The binder, an antibody Fv, covered a loop-rich face of a bacterial Fe2OG dioxygenase domain-containing protein. Exposed hydrophobic side chains ran across this surface, with a short helical stretch to one side and charged residues around it.

Target sequence: MYYLMGISLEEKIKKNFNLENSFDQVIINEYEPGQGISNHIDCVSCFEDIIISVSLLSSCVMQFSKDREQQEILLQPRSLLLLSGEARYHWKHGIKAVKNDKWSDTIIPRKRRISITFRKIKE

Starting Fv: VH: EVQLQQSGPELVKPGASVKMSCKASGYTFTSHDMHWVKQKPGQGLEWIGFIVPKDGITKYNEKFKGKATLTSDKSSSTAYMELSSLTSKDSAVYYCARLVPISSGNSYWGQGTTLTVSS VL: DVLMTQTPLSLPVSLGDQASISCRSSQSLFNGDGFYSLEWYLQKPGQSPKLLIYKASNRASGVPDRFSGSGSGTDFTLKISRVEAEDLGVYYCFQDYDFPFTFGGGTKLEIK

The two are predicted to dock like this:
Amino acid sequence: MYYLMGISLEEKIKKNFNLENSFDQVIINEYEPGQGISNHIDCVSCFEDIIISVSLLSSCVMQFSKDREQQEILLQPRSLLLLSGEARYHWKHGIKAVKNDKWSDTIIPRKRRISITFRKIKE
Amino acid sequence: EVQLQQSGPELVKPGASVKMSCKASGYTFTSHDMHWVKQKPGQGLEWIGFIVPKDGITKYNEKFKGKATLTSDKSSSTAYMELSSLTSKDSAVYYCARLVPISSGNSYWGQGTTLTVSS
Amino acid sequence: DVLMTQTPLSLPVSLGDQASISCRSSQSLFNGDGFYSLEWYLQKPGQSPKLLIYKASNRASGVPDRFSGSGSGTDFTLKISRVEAEDLGVYYCFQDYDFPFTFGGGTKLEIK
């Protein structure tokens, strides 16, 4: 049941954004508890305008920052994050190197997480 | 062959505006961001910002917000930079550039547009 | 802002000498794709900058092998094993790791 909803949502997102067959790089990252990645913007001159990250196995909180503003998103297993426009070019994104996330006054322990990132390399 | 051809030199009065161009050829214009760089006479290089021609997204160095406006025209493969409220501090050579992608060892720069602001 | 500090400001050499130029960044330039967002440019008199090195150590297309880049973290070096007359000009390091993108102050390579 849960997987059928996830598959339908992904197909709906792909349809709305016309993302099929637009990517030529796939990166698979594995994160153990305590691992993260510093806030950054993916290379502007290296990759095209749309970046997709699929989360698997467990959740983590992703940080987004722009100047004085900061936002957080909980990346749940089997979720898809699409970065475009302002999110692609103006907001840094990262994952704190911690063993526990704080989300809505709840402590969520980090577990082994896999991300699959799709990008199109500029030629 | 990738080429970036910039518009010719400009001589303008303080307080005016100027719009310079950078015509791209030899590649798909909408597949790369276009950057602009300032160089005052006898001085170093200063990044102004970029435009993504595909969707018009821009990013500016804070020092140039309100001074520079970046636009592009997909149909003519041309990027533009407008500089407003000109003062003598704006006198410089301005370059457009396509920066190094991860998969190639090439970057491409225009020949530069010399701007002189003189009263 | 990422501050890029180049030394020396001026580097007088004789033809055939080895030359070494230092660039130091105020923060690590190691990005999430496993490389350093650090480039070297040469600007000859009256010309646009030309790319020499990208990813701190990769030679750009058509650049002679007497040019080499090295370094990590915050400390980077450009070396020219045997300086030739066409190598004279101003060398700039550049970071495209974090906004605003910034250049070093330049190093003028000139004949003694």
């Amino acid at each position: 049941m849960y997987y059928l909803m996830g598959i339908s949502l992904e197909e709906k997102i792909k349809k709305n954004f016309n993302l099929e067959n637009s990517f030529d790089q796939v990166i698979i990252n594995e994160y153990e508890p305590g691992q993260g990645i510093s806030n950054h913007i993916d290379c502007v001159s290296c990759f095209e305008d749309i970046i997709i990250s699929v989360s698997l196995l467990s959740s983590c909180v992703m940080q987004f920052s722009k100047d004085r503003e900061q936002q957080e998103i909980l990346l749940q297993p089997r979720s898809l994050l699409l970065l475009s426009g302002e999110a692609r070019y103006h907001w840094k994104h990262g994952i704190k190197a911690v063993k526990n996330d704080k989300w809505s006054d709840t402590i969520i322990p980090r577990k082994r997480r896999i991300s699959i990132t799709f990008r199109k390399i500029k030629e | 062959e990738v080429q970036l051809q910039q518009s010719g030199p400009e001589l303008v009065k303080p307080g005016a505006s100027v719009k310079m161009s950078c015509k791209a050829s030899g590649y798909t214009f909408t597949s790369h961001d276009m950057h602009w760089v300032k160089q005052k006479p006898g001085q170093g290089l200063e990044w102004i910002g970029f435009i993504v021609p595909k969707d018009g997204i821009t990013k500016y160095n804070e020092k140039f917000k309100g001074k520079a406006t970046l636009t592009s025209d997909k149909s003519s493969s041309t990027a533009y930079m407008e500089l407003s409220s000109l003062t003598s501090k704006d006198s410089a050579v301005y370059y457009c550039a396509r920066l190094v992608p991860i998969s190639s060892g090439n970057s491409y720069w225009g020949q530069g547009t010399t701007l002189t602001v003189s009263s | 802002d990422v501050l890029m500090t180049q030394t020396p400001l001026s580097l007088p050499v004789s033809l055939g000498d080895q030359a070494s130029i230092s660039c130091r960044s105020s923060q690590s330039l190691f990005n999430g794709d496993g490389f350093y967002s650090l480039e070297w440019y040469l600007q000859k008199p009256g010309q646009s900058p030309k790319l020499l090195i990208y990813k701190a150590s990769n030679r750009a297309s058509g650049v002679p092998d007497r040019f080499s880049g090295s370094g990590s973290g915050t400390d980077f070096t450009l070396k020219i094993s045997r300086v030739e007359a066409e190598d004279l000009g101003v060398y700039y390091c550049f970071q495209d790791y974090d906004f605003p993108f910034t250049f070093g102050g330049g190093t003028k390579l000139e004949i003694k």

Numbering is sequential along each chain rather than following an antibody scheme. Binder residues are marked VH or VL, and unmarked residues belong to the target. All structures and effects described here came from structure prediction, and binding was never measured.

In the starting model, CDR-H2 lay against G85, Y89 and H90, while CDR-H3 reached between the S45–F47 loop and K122, near the target's C terminus. Each candidate was compared with the parent sequence, meaning the best design up to that point.

## Candidate 1: VL D33Q

VL D33Q was predicted to diminish binding sharply. The CDR-L1 aspartate had packed against F47 and formed a salt bridge with R119. Glutamine could not be placed with confidence, so the loss of that charge pair was only a plausible explanation. The parent sequence was kept.

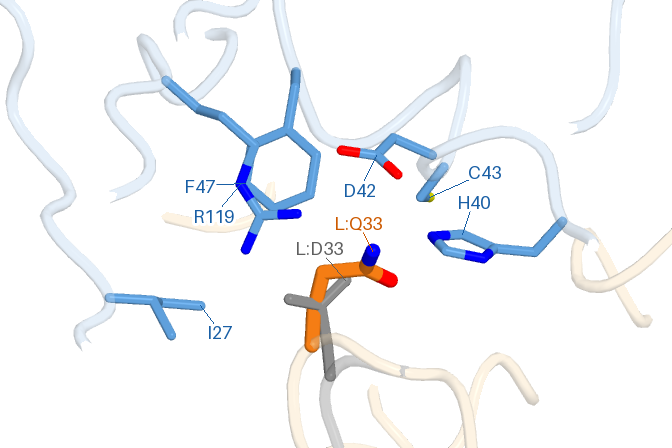
VL D33Q near F47 and R119, with the old side chain in gray, the new one in orange and target residues in blue. Dashes in these pictures mark polar contacts in a single prediction; the discussion ignores those that don't recur across predictions.

## Candidate 2: VH S31K and I102G

Together, VH S31K and I102G were predicted to boost binding. In CDR-H3, isoleucine had rested on C46 and F47, whereas glycine made backbone-to-backbone hydrogen bonds with C46 and K122. Neighbouring VH S103 gained a similar bond to K122, and VH D33 engaged S45 as VH V100 let go of its hydrogen bond there. VH K31, like the serine before it, only grazed E48 and K122.

Removing a side chain may have let the main chains approach, although neither mutation was tested alone. Both entered the parent sequence.

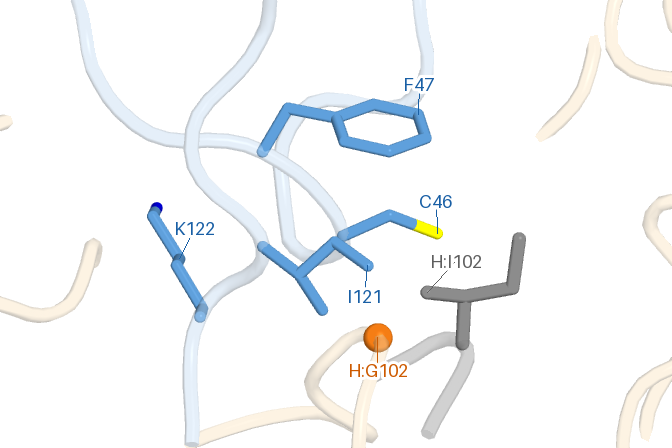
VH I102G beside C46, F47, I121 and K122.

## Candidate 3: VH L99Y and S103N

The CDR-H3 pair VH L99Y and S103N diminished predicted binding. Tyrosine packed on S45, which leucine had hardly reached. Asparagine, however, turned to I121 and the C46 backbone, giving up the serine's two hydrogen bonds to the K122 backbone and its contact with E123. That exchange may have loosened the hold on the C terminus. Neither mutation was retained.

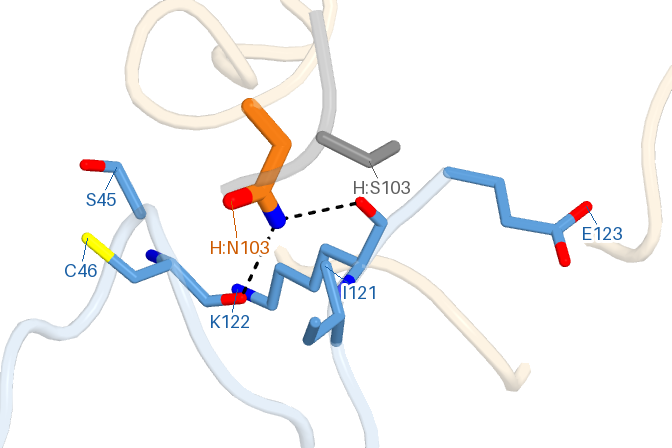
VH S103N among S45, C46, I121, K122 and E123.

## Candidate 4: VL G32V

A boost in binding was predicted for VL G32V. Glycine had only brushed I37, while valine packed against both I37 and H40. A small hydrophobic side chain probably filled unused space beside CDR-L1, outweighing the loss of packing between VH D33 and S45. The valine was carried forward.

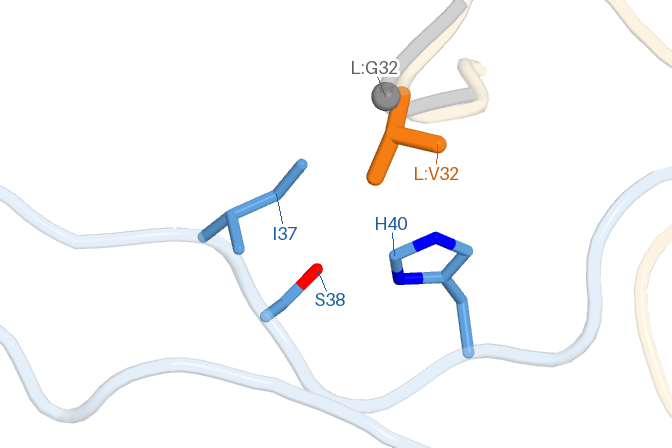
VL G32V next to I37, S38 and H40.

## Candidate 5: VH G102M

VH G102M was also predicted to boost binding. In the current parent sequence, the glycine made only glancing contact with S45, K122 and E123. Methionine packed on C46 and F47, VH V100 regained its backbone hydrogen bond to S45, and VH P101 settled against K122. The costs included the main-chain bond from VH S103 to K122 and the contact of VH K59 with H90.

A flexible hydrophobic side chain seemed to offer CDR-H3 another way of seating itself. This candidate became the parent sequence.

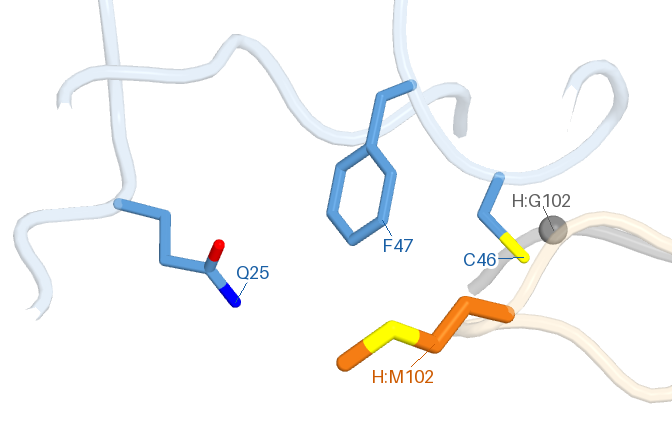
VH G102M near C46 and F47, with the old binder laid onto the new pose.

## Candidate 6: VH M102G and VL D96N

Combining the reversion VH M102G with VL D96N boosted predicted binding again. Glycine traded the methionine's packing for main-chain hydrogen bonds with S45 and K122. VH S103 recovered its main-chain bond to K122, and VH D33 packed on S45 once more.

This sequence differed from candidate 4 only by VL D96N, which pointed to the asparagine as the source of the advance. Its contacts did not explain why, since both residues at this CDR-L3 position scarcely met S45. Both mutations were kept.

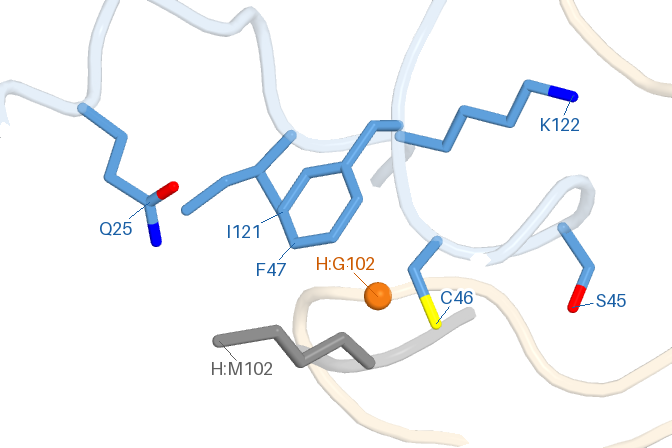
VH M102G with S45, C46, F47 and K122.

## Candidate 7: VH D33E and R98N

With VH D33E and R98N, binding was predicted to diminish. The longer acid in CDR-H1 preserved the K122 salt bridge and V44 contact but no longer packed on S45. In CDR-H3, asparagine lost the arginine's faint contact with E123. Either a poorer fit of glutamate or removal of the arginine could have been responsible, and the parent sequence stood.

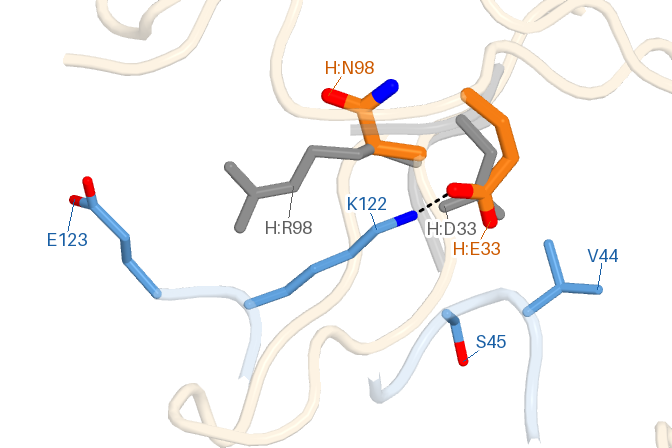
VH D33E and R98N near V44, S45, K122 and E123.

## Candidate 8: VH I57T and VL F35S

A steep drop in binding was predicted for VH I57T with VL F35S. Threonine still met Y89 but lost the isoleucine's packing on G85. The phenylalanine had only skimmed C46, yet with serine in its place, VL V32 lost contact with H40 and VL D33 with F47. The ring may have supported CDR-L1, though the two mutations were never separated. Both were dropped.

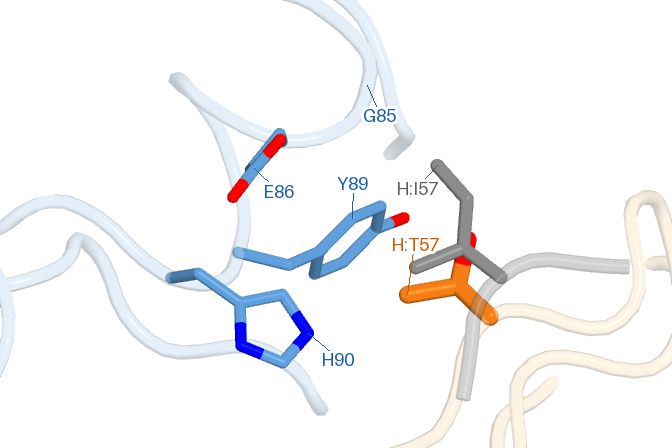
VH I57T against G85, E86, Y89 and H90.

## Candidate 9: VH K31R and G102V

VH K31R and G102V were together predicted to diminish binding. Arginine gained a salt bridge with E48 but also approached the like-charged K120. Valine packed on C46 at the expense of the glycine's main-chain bonds and the one from VH S103 to K122. Unlike methionine, it did not reach F47, so it may have compensated too little. The parent sequence was unchanged.

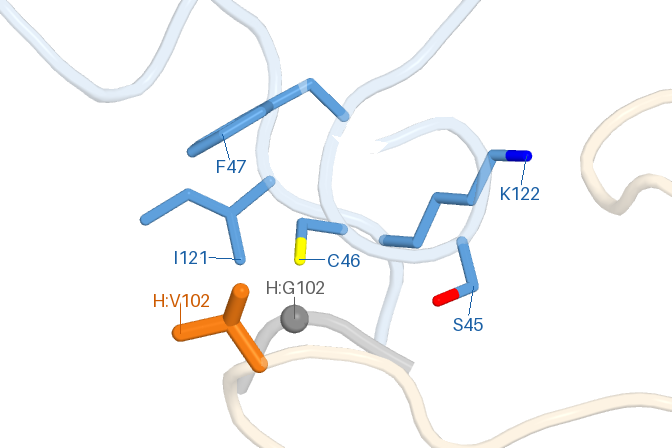
VH G102V beside S45, C46, F47 and K122.

## Candidate 10: VH D33N and F50W

Predicted binding fell markedly with VH D33N and F50W. Asparagine kept the V44 contact but lost the S45 packing and the K122 salt bridge. In CDR-H2, tryptophan covered V44 and Y89 just as phenylalanine had. The missing charge was the more visible defect, although the larger ring could also have contributed. Neither was adopted.

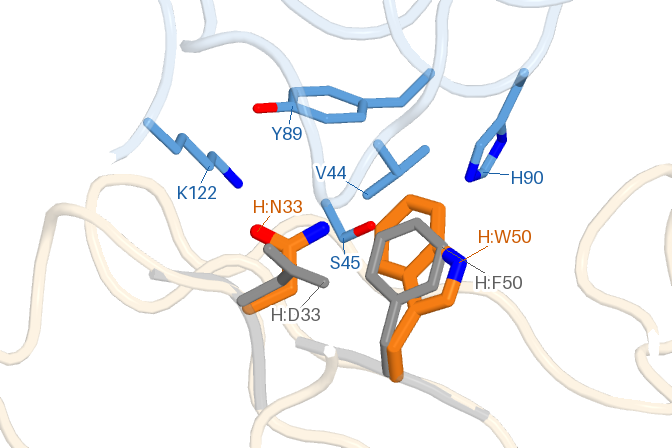
VH D33N and F50W with V44, S45, Y89 and K122.

## Candidate 11: VH D33F

On its own, VH D33F was predicted to diminish binding severely. The ring packed on V44 and Y89, but the K122 salt bridge disappeared, along with the contact of VH F50 with Y89 and the main-chain bond from VH G102 to K122. Added hydrophobic surface apparently could not replace the charge pair, and it may have crowded its neighbours. The aspartate stayed.

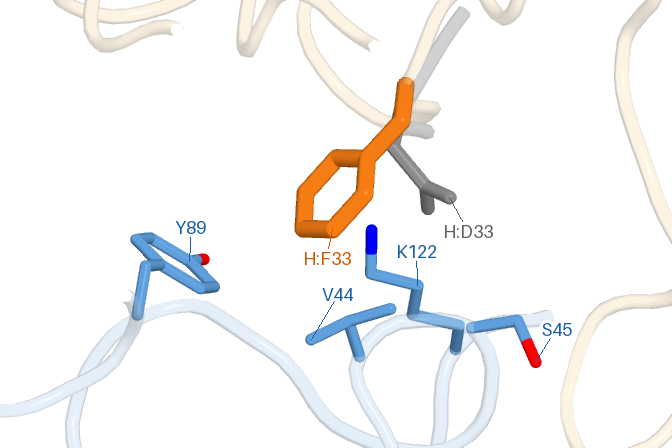
VH D33F among V44, S45, Y89 and K122.

## Candidate 12: VL F99Y

VL F99Y left predicted binding essentially unchanged. This CDR-L3 ring remained on I41, and as tyrosine it added packing on V44 and a hydrogen bond to the Y89 backbone. VH G102 also gained a main-chain bond to C46. The cost of removing water from the hydroxyl may have offset these gains. The parent sequence kept phenylalanine.

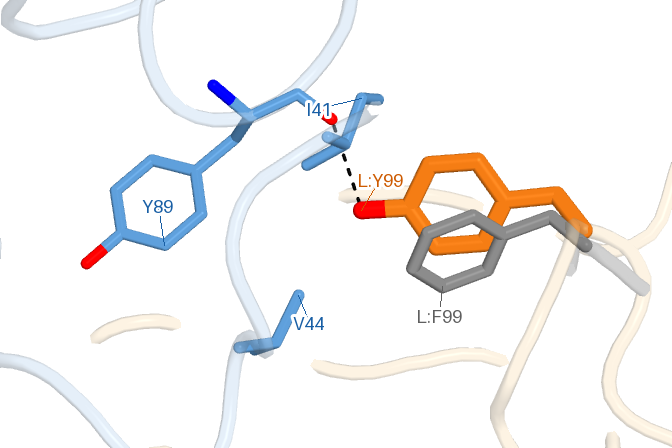
VL F99Y with I41, V44 and Y89.

## Candidate 13: VH H32T and VL V32I

Pairing VH H32T with VL V32I diminished predicted binding. Threonine kept the histidine's light touch on K122 but not on E123, whose backbone gained a hydrogen bond from VH R98. Isoleucine met I37 and H40, as valine had. These small differences did not account for the decline, and both mutations were set aside.

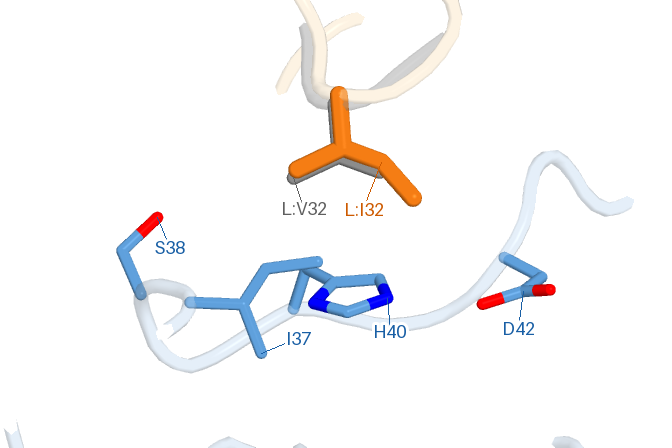
VL V32I near I37, S38, H40 and D42.

## Candidate 14: VH D33F and G102M

VH D33F with G102M was predicted to diminish binding greatly. Methionine packed on C46, F47 and I121 in place of the glycine's main-chain bonds. Phenylalanine again met V44 and Y89, while the K122 salt bridge and the contact of VH F50 with Y89 were lost. Given candidate 11, VH D33F was the likely cause, and methionine did not rescue it. The parent sequence remained.

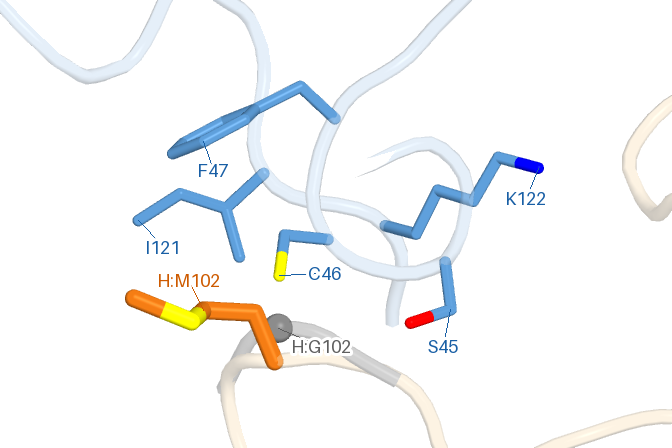
VH G102M against C46, F47 and I121.

## Candidate 15: VL D33P

For VL D33P, the prediction was a large loss of binding. Proline made no consistent target contact, forfeiting both the F47 packing and the R119 salt bridge. It may also have distorted CDR-L1, but the similar result with glutamine suggested that the charge mattered. It was not kept.

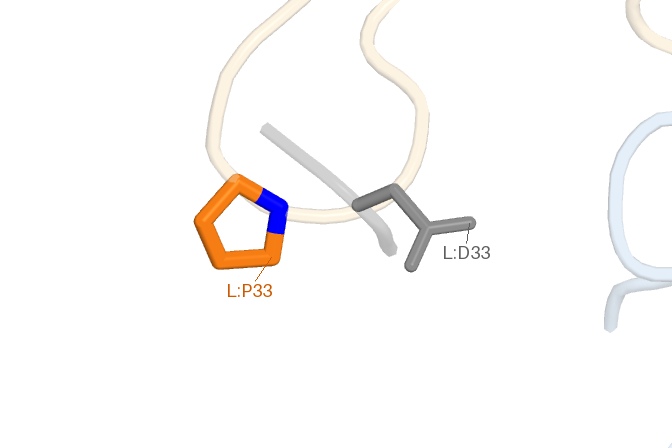
VL D33P with the old binder laid onto the new pose and no target residue close enough to draw.

## What the predictions favored

Candidate 6 was the best design overall, carrying VH S31K and I102G with VL G32V and D96N. Its interface was modelled with confidence, and it was predicted to bind far better than the starting Fv.

Final Fv: VH: EVQLQQSGPELVKPGASVKMSCKASGYTFTKHDMHWVKQKPGQGLEWIGFIVPKDGITKYNEKFKGKATLTSDKSSSTAYMELSSLTSKDSAVYYCARLVPGSSGNSYWGQGTTLTVSS VL: DVLMTQTPLSLPVSLGDQASISCRSSQSLFNVDGFYSLEWYLQKPGQSPKLLIYKASNRASGVPDRFSGSGSGTDFTLKISRVEAEDLGVYYCFQNYDFPFTFGGGTKLEIK

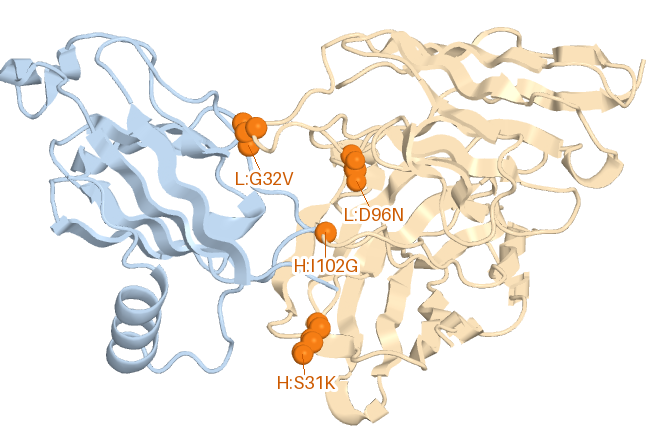
The final complex, with the target in pale blue, the binder in pale orange and side chains that differ from the start as orange spheres.

Above all, the predictions favored two aspartates facing basic target residues: VH D33 at K122 and VL D33 at R119. Every candidate that removed either charge fared much worse. They also favored a small hydrophobic residue at VL 32 against I37 and H40, and asparagine over aspartate at VL 96.

In CDR-H3, the best model used VH G102 and S103 to hydrogen-bond with the target backbone at S45 and K122. Methionine at VH 102 offered an alternative, packing on C46 and F47. Elsewhere, VH F50, V52 and I57 covered Y89, and either phenylalanine or tyrosine at VL 99 suited I41. The salt bridges from VH K54 to D49 and VL D98 to K92 persisted but were never tested.

The clearest thing to avoid was trading either key aspartate for a neutral residue, even one that added packing. Valine at VH 102, asparagine at VH 103 and smaller polar residues at VH 57 and VL 35 also looked unfavorable, though each was tried only alongside another mutation.